# Binding a greasy, charged face of a DUF721 protein

The site on this bacterial DUF721 domain-containing protein poses a mixed chemical problem. Its helices expose leucine, isoleucine and phenylalanine side chains close to arginines and aspartates. A binder must cover the nonpolar surface without stranding the neighboring charges away from water.

Target sequence: MKPQRLDALLEAFLNDPRIKRGILRAKVFNAYIEITKDTFGDGTEPTGFKNGVLYVEVESSPMLNDISFFEETIVEEINKKLGERAVKRIKFKVKEDK

Starting binder, a 78-residue helical minibinder: SEEEKEKELKELLEKIAEIMEEVPDMMAAGKEGSPELKEKAEELISLVKEVIEKAKGEYPVEGLEEFLEDLKEMFASL

The two are predicted to dock like this:
């Protein structure tokens, strides 16, 4: 039987894993930025989120060293803000293009 | 027709899902300031708004409206 009603189509859409992943990614990115802005400013940027791993580029090697000490704290604060254990770890790397 | 509307809506929803999958790849490729990412973001927001408009009065739209706000916040950080 084909879905012929708006409610059935919208329920299927909201349960689509691509949509659920997109919503979660957006919330993770925004939480990361809110948590880190006061300490690291514009020196870091989230660039990806997949399989519980948040990918972050940082502007310099000294900043990479500094922020890496805060990984666990940042993960905990993101998950607390989201109310779920979405992020398992963060992979930081120095932005290569200048 | 009702059949035509359902087909149109299904196509809109699938397009949204495709764009939601493409955006992470574009951001990972270092395209966060690119015209292509901005165009996809604008397209995505426009499509979601169209779905919300078609759904009003027939289906509670709070989930879709939350999705739209999350997208706006995500792209405002780019």
């Amino acid at each position: 039987m084909k879905p012929q009603r708006l409610d059935a189509l919208l329920e299927a859409f909201l349960n689509d894993p691509r949509i659920k992943r997109g919503i979660l990614r957006a919330k993770v990115f925004n939480a990361y930025i809110e948590i880190t802005k006061d300490t690291f400013g514009d020196g870091t940027e989230p660039t990806g989120f997949k399989n519980g791993v948040l990918y972050v580029e940082v502007e310099s090697s000294p900043m990479l060293n500094d922020i890496s000490f805060f990984e666990e704290t940042i993960v905990e604060e993101i998950n607390k803000k989201l109310g779920e254990r979405a992020v398992k770890r963060i992979k930081f790397k120095v932005k290569e293009d200048k | 027709s009702e059949e035509e509307k359902e087909k149109e809506l299904k196509e809109l929803l699938e397009k949204i899902a495709e764009i939601m999958e493409e955006v992470p790849d574009m951001m990972a490729a270092g395209k966060e300031g690119s015209p292509e990412l901005k165009e996809k973001a604008e397209e995505l927001i426009s499509l979601v708004k169209e779905v919300i408009e078609k759904a009003k009065g027939e289906y509670p739209v709070e989930g879709l409206e939350e999705f739209l706000e999350d997208l706006k916040e995500m792209f405002a950080s780019l």

Every structure and binding outcome described here is a computational prediction, not a measurement.

Initially, the binder's helix 1 runs along the target's L9, L10, F13, R18, I19, G22 and R25, while helix 3 reaches the target's F13, I23, A26 and N30. A script chooses the edits, which are always in the binder. Each mutant is made from, and compared with, the best design so far.

## The nonpolar patch and its rim

The first mutant combines L9Y and D70Q. Binder L9 grazes the target's L6 and L9, and binder D70 skims its I23, A26, K27 and N30. Predicted affinity is essentially unchanged, and neither edit is kept. The tyrosine rests on target L6 and the glutamine on target I23, but binder Y59 leaves target L10, so gains and losses may cancel.

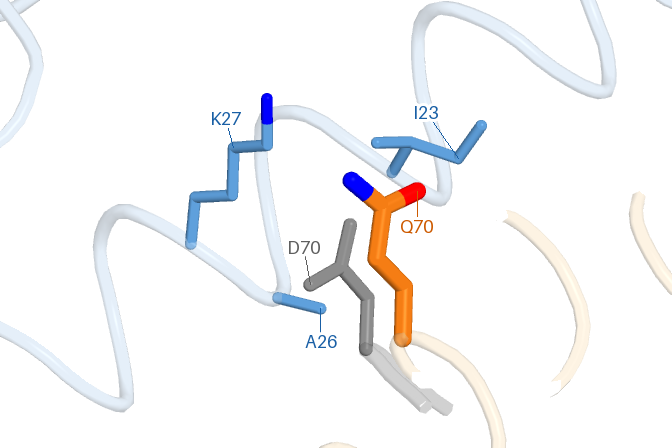
D70Q beside the target's I23, A26 and K27, with the old side chain gray, the new one orange and target residues blue. Dashes in these pictures mark polar contacts in a single prediction; the text goes by what most predictions agree on, which may be fewer bonds.

Next come M20Y, A28T and M74I. Binder M20 lies against the target's I19 and G22, A28 brushes its T47, and M74 covers its A26. The calculation disfavors this mutant and cannot place it reliably. A rigid aromatic ring may fit poorly where flexible methionine meets the target's backbone, though either other edit could be responsible.

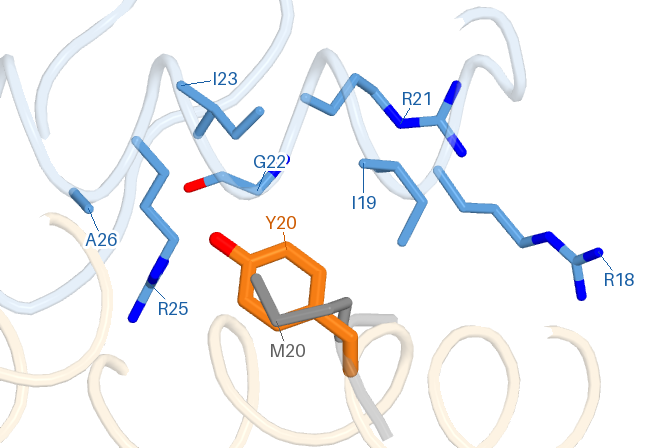
M20Y, laid onto the earlier pose, among the target's R18, I19, G22 and I23.

E6D shortens a side chain touching the target's L9, and E18K reverses a charge at the fringe of its R18. Predicted affinity falls, and the binding geometry becomes uncertain. Lysine could repel the arginine, and aspartate favors a helix less than glutamate does, but these effects cannot be separated.

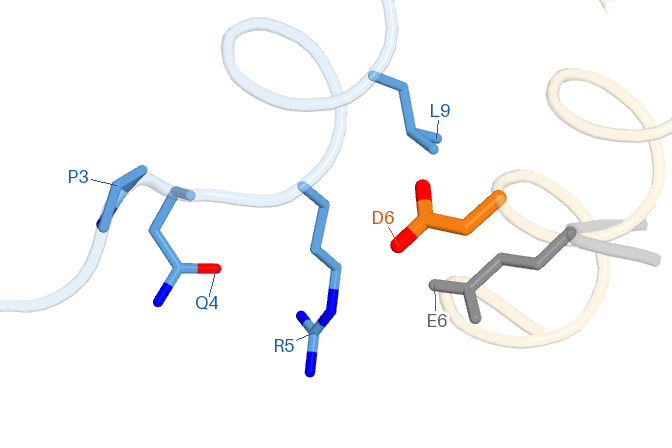
E6D near the target's P3, Q4, R5 and L9.

Another mutant carries E6I, L13A and P24K. Binder E6 contacts the target's L9, L13 lies across its L9, L10 and F13, and P24 meets its R25. The modelled interaction is about as strong as before, and the starting design stays. The binder, however, sits differently: I6 has no persistent partner, A13 only grazes target L6, and K24 reaches the target's F13, R18 and I19 while pairing with its D16. This tie therefore says little about whether L13 is dispensable in the original arrangement.

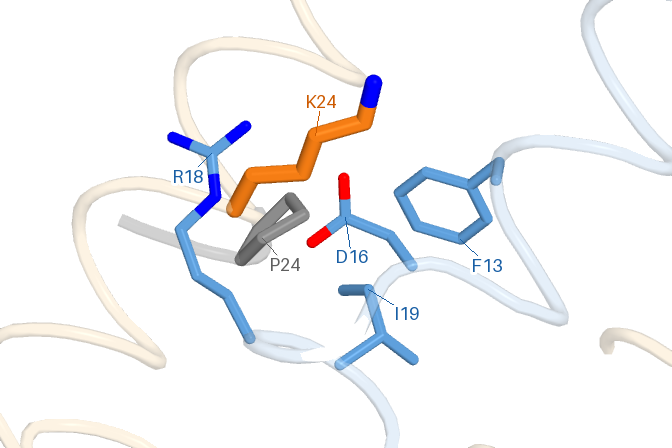
P24K with the target's F13, D16, R18 and I19, the old binder laid onto the new pose.

L9R, M74I and S77D alter the binder's light contact with target L6 and L9, its contact with target A26, and a serine with no regular partner. Together they are expected to hurt, and no dependable complex emerges. Arginine may be unwelcome beside leucines. M74I has now appeared in two disfavored mutants, but never alone.

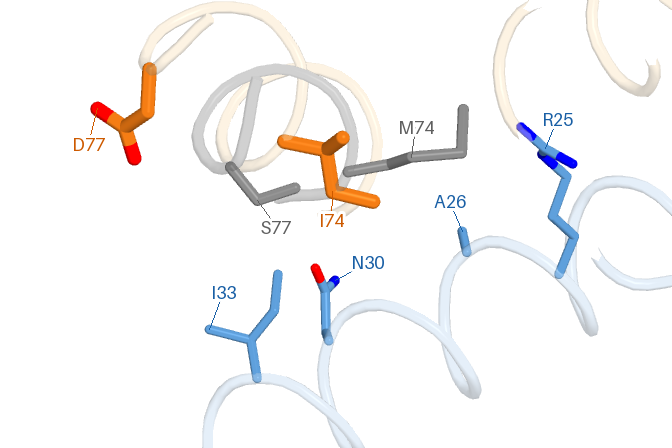
M74I and S77D, laid onto the earlier pose, near the target's R25, A26, N30 and I33.

The following mutant joins E21D, A55I and D70I. Binder E21 leans on the target's R18, A55 scarcely reaches its L10, and D70 borders its I23 and A26. Predicted affinity rises, making this the best design so far. Binder D21 keeps the R18 contact and forms a salt bridge with target R21, I55 reaches target L6 and L10, and I70 lightly touches target A26. Charge pairing, added nonpolar contact and removal of an acid from a greasy neighborhood could each contribute.

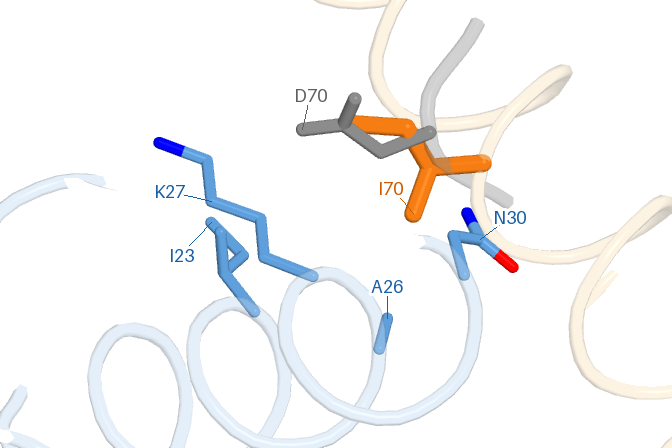
D70I beside the target's I23, A26, K27 and N30.

## The middle of helix 1 and its neighbors

M20Q alone replaces the methionine lying on the target's I19 and G22. The modelled interaction weakens, leaving the binder's position in doubt. Glutamine is similar in length, so polarity is the likely problem: its amide would give up water against a surface offering few hydrogen bonds in return.

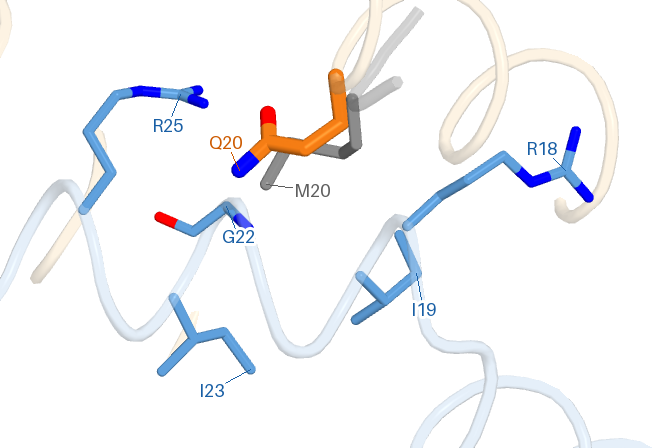
M20Q among the target's R18, I19, G22, I23 and R25.

E6L, L13H and E58H are tested together. Binder E6 now pairs with the target's R5 and touches its L9, L13 covers its L9 and F13, and E58 skims its M1 and L6. The combination is disfavored by the calculation, with no trustworthy structure to inspect. Plausibly, losing a salt bridge and putting polar histidine into a nonpolar patch both carry a cost.

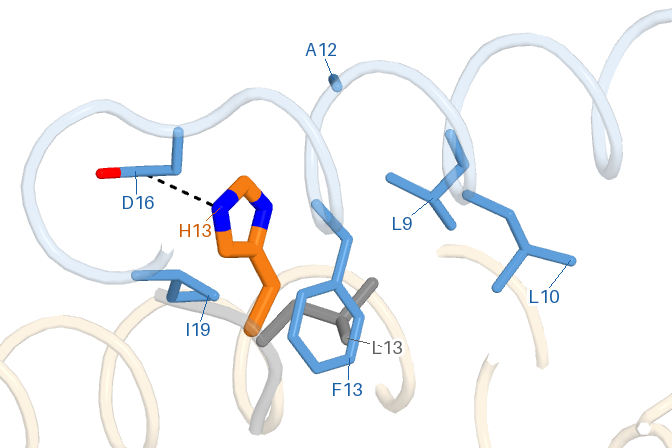
L13H near the target's L9, L10, F13 and I19.

M20S returns to the methionine over target I19 and G22, accompanied by V23M, at a position without a consistent target contact, and L64I, at the edge of target L10 and F13. Predicted affinity falls sharply, and the model settles on no convincing placement. Small, polar serine would leave the methionine's patch uncovered, consistent with the glutamine result, although the other edits may add to the loss.

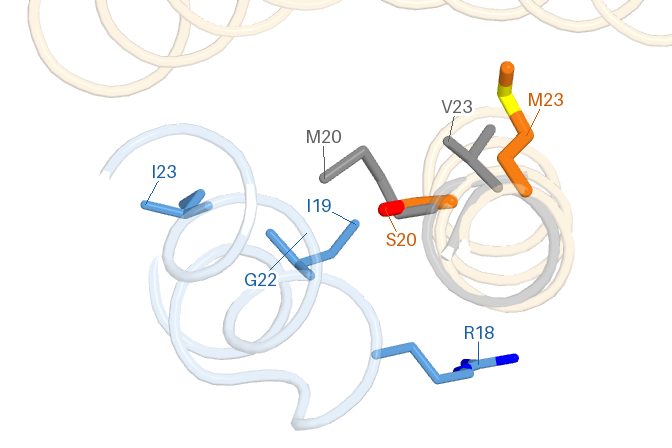
M20S and V23M near the target's R18, I19, G22 and I23.

P24L changes only the binder proline that touches the target's R25. The modelled interaction gets much stronger, and the edit is carried forward. Leucine settles against the target's R21 and G22, and binder D25 gains a salt bridge to that arginine. Glycine has no side chain, leaving room that leucine can fill, and removing proline may also regularize the helix. The predicted gain comes despite lost contacts from binder M27, E73 and M74 to target F29, N30 and A26, respectively.

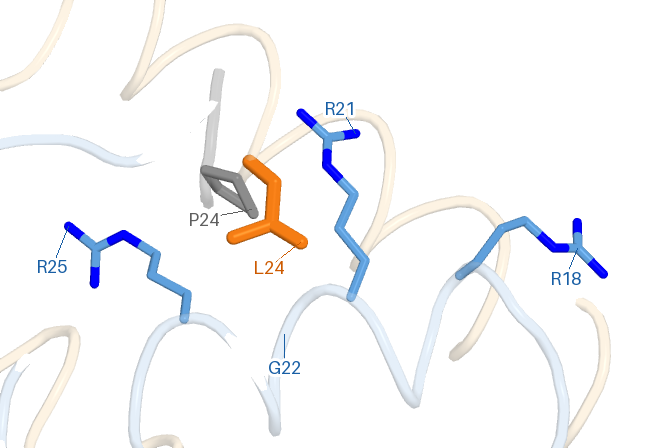
P24L beside the target's R18, R21, G22 and R25.

## Around the target's R18 and F13

E14H, I16G and D21K alter a stretch of helix 1. Binder E14 pairs with the target's R18 while lying near its like-charged D16, and I16 touches its F13. Binder D21 contacts target R18 and holds target R21 through a salt bridge and a backbone hydrogen bond. These edits are expected to hurt badly. None of the replacements keeps a stable contact, and binder A17 leaves target R18. The mutant removes acids facing arginines and introduces helix-weakening glycine, so several causes are likely.

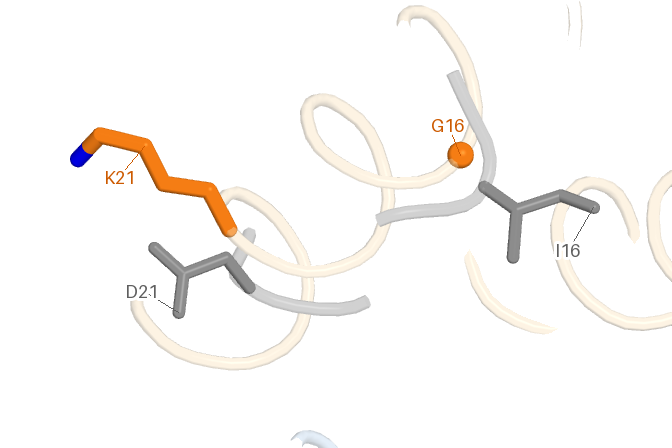
D21K and I16G, with the old binder laid onto the new pose and no target residue close enough to draw.

D21R changes only that aspartate beside the target's R18 and R21. Predicted affinity drops steeply. The new arginine lies against target R18, positive charge beside positive charge, and binder E14 and A17 both lose their hold on that residue. Repulsion seems to disturb the neighboring contacts as well as the edited one.

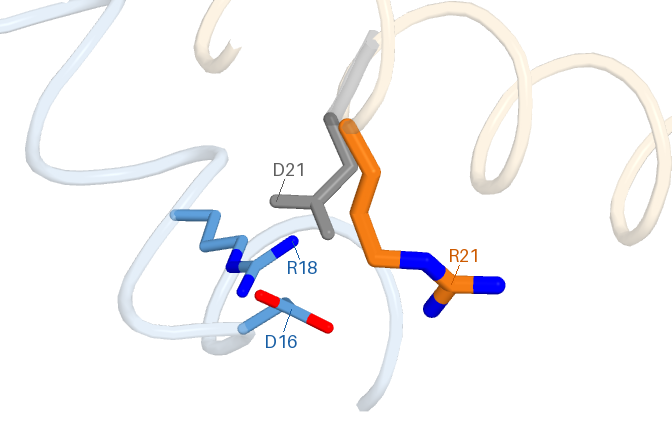
D21R near the target's D16 and R18, the old binder laid onto the new pose.

A17F enlarges an alanine nestled against the target's R18 and I19. The calculation strongly disfavors it and yields no reliable binding mode. The helices probably approach too closely here to admit a phenyl ring, however nonpolar it is.

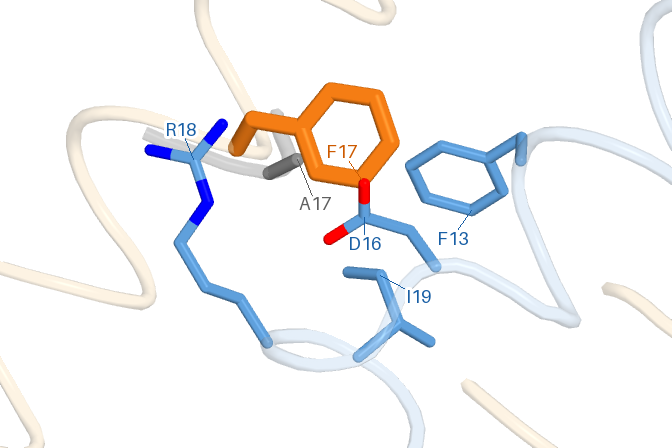
A17F among the target's F13, D16, R18 and I19.

E58F brings the same ring to a binder loop position that just brushes the target's M1. Predicted affinity holds level, and the edit is not retained. The phenylalanine finds no lasting partner, so it presumably buries little target surface.

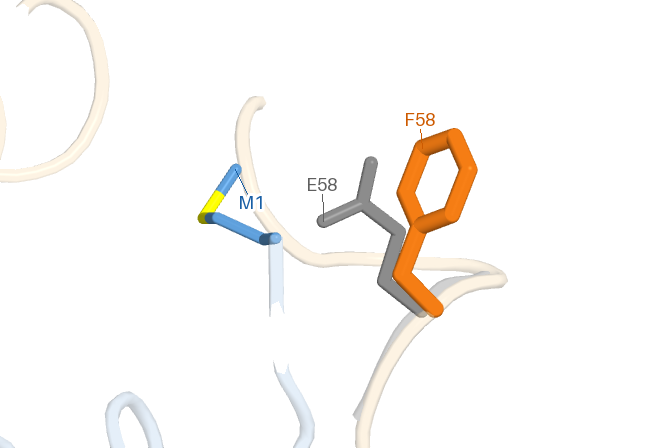
E58F near the target's M1.

D21E lengthens the acid facing target R18 and R21, while F67L shrinks the ring lying on target F13, I19 and I23. The modelled interaction changes little, so the best design so far stands. Binder E21 retains only the R18 contact, L67 keeps F13 and I19, and M20 loses target G22. Compared with D21R, this suggests that avoiding positive charge at position 21 matters more than the particular salt bridge.

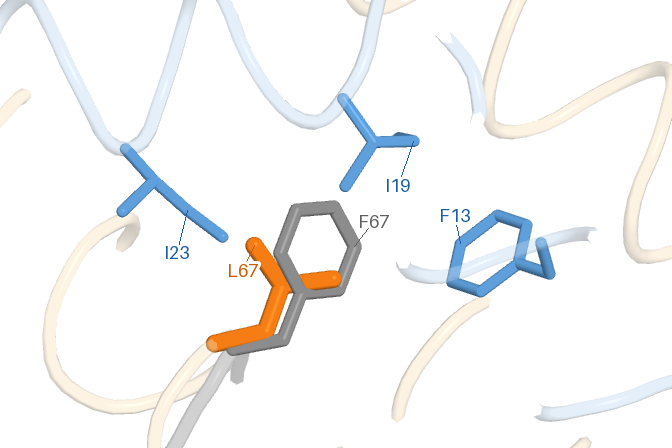
F67L beside the target's F13, I19 and I23.

## Along helix 1, from the target's M1 to its R25

K5L and A28D sit near opposite ends of helix 1, where binder K5 grazes the target's M1 and A28 touches its K50. The pair is favored by the calculation and becomes the best design so far. Binder L5 remains marginal, whereas D28 forms salt bridges with the target's R21 and R25. The aspartate is the likelier contributor, though it is not tested alone.

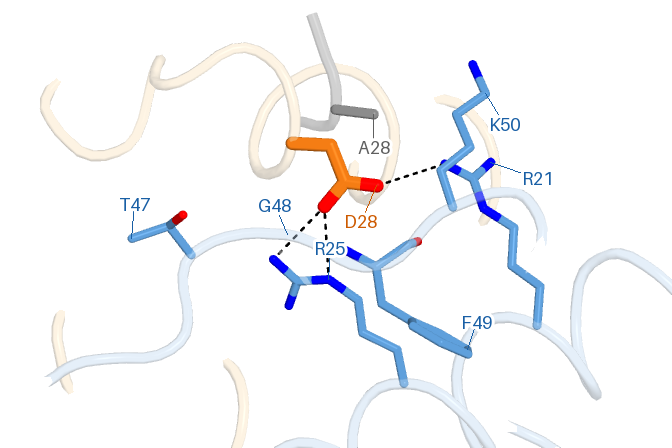
A28D with the target's R21, R25, T47 and K50.

L13I reshapes the leucine on target L9 and F13, and A17L enlarges the alanine on target R18 and I19. Predicted affinity falls. Binder I13 keeps the same partners and L17 additionally reaches target F13 and D16, but binder E6 and L9 lose target M1. As with A17F, extra bulk may wedge the helices apart, although isoleucine's branching could also matter.

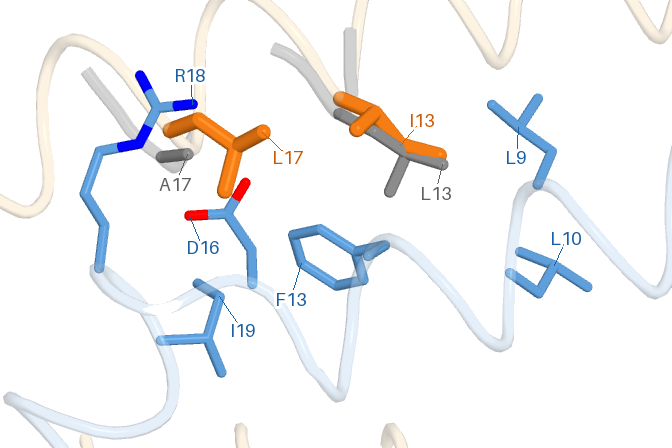
A17L and L13I among the target's L9, F13, R18 and I19.

L9V, P60D and S77K change a binder leucine touching target M1 and two loop residues without regular partners. They are expected neither to help nor to hurt, and are left behind. Binder V9, L5 and E6 now meet target L6, while E2 and E6 leave target M1. Binder D60 and K77 merely skim target L10 and E45, respectively. The start of helix 1 apparently exchanges one comparable set of contacts for another.

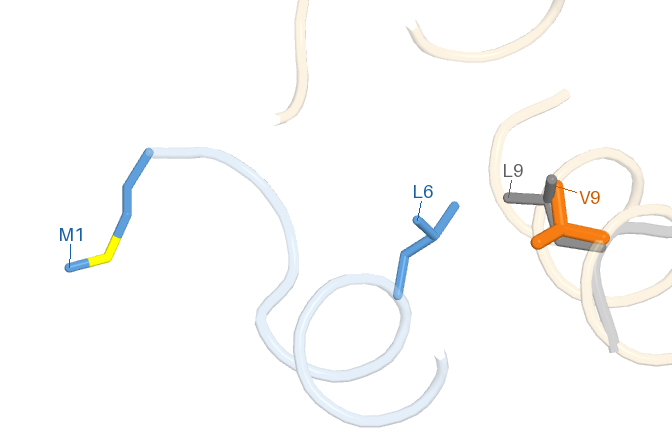
L9V near the target's M1 and L6.

E2W, L24D and I70M come together. Binder E2 hydrogen-bonds to the backbone of target M1 and K2, L24 lies on target R21 and G22, and I70 now rests on target I23. The modelled interaction gets weaker, so the edits are dropped. Binder W2 touches target K2 and L6, and M70 covers target I23 and A26. Binder D24 pairs with target R21 and R25 and hydrogen-bonds to the backbone of target G22. Those bonds may not repay the loss of leucine's nonpolar cover, but the lost E2 hydrogen bonds and the departure of binder L64 from target F13 could also be to blame.

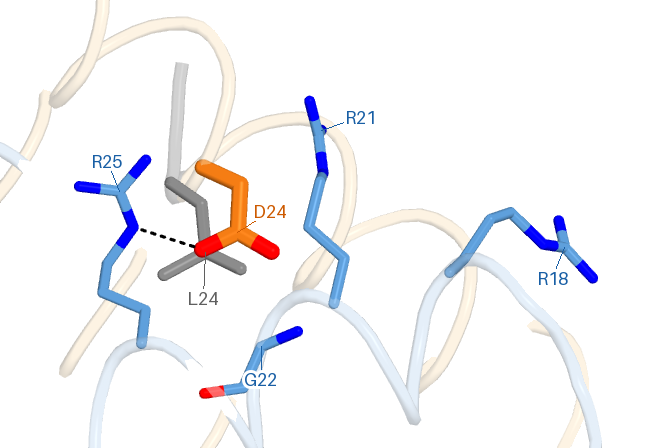
L24D beside the target's R18, R21, G22 and R25.

## The whole interface

The best design overall carries K5L, E21D, P24L, A28D, A55I and D70I. Its predicted affinity is far higher than the starting binder's, and its interface is modelled with confidence.

Final sequence: SEEELEKELKELLEKIAEIMDEVLDMMDAGKEGSPELKEKAEELISLVKEVIEKIKGEYPVEGLEEFLEILKEMFASL

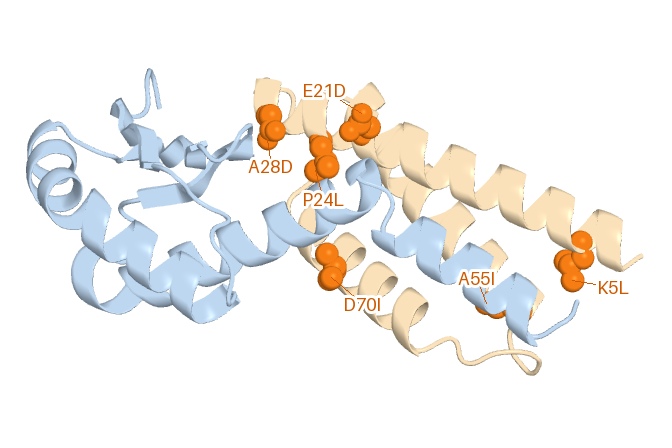
The final complex, with the target pale blue, the binder pale orange and side chains that differ from the start as orange spheres.

The predictions favor a nonpolar strip with acids along its edge. Binder L13, I16, I55, Y59, L64, F67 and I70 cover the target's L6, L9, L10, F13, I19 and I23. The clearest preferences, supported by single edits, are for small alanine at binder position 17, methionine over glutamine at 20, and leucine over proline at 24, all along the target's stretch from R18 to G22. Binder E14, D21, D25 and D28 supply negative charge to the target's R18, R21 and R25, while positions 9 and 58 appear more tolerant.

The calculations argue against bulk at binder position 17, polar residues at 20 and positive charge at 21, and less certainly against an acid at 24. They favor keeping nonpolar side chains where the helices meet closely and placing carboxylates where they can reach the arginines from the side.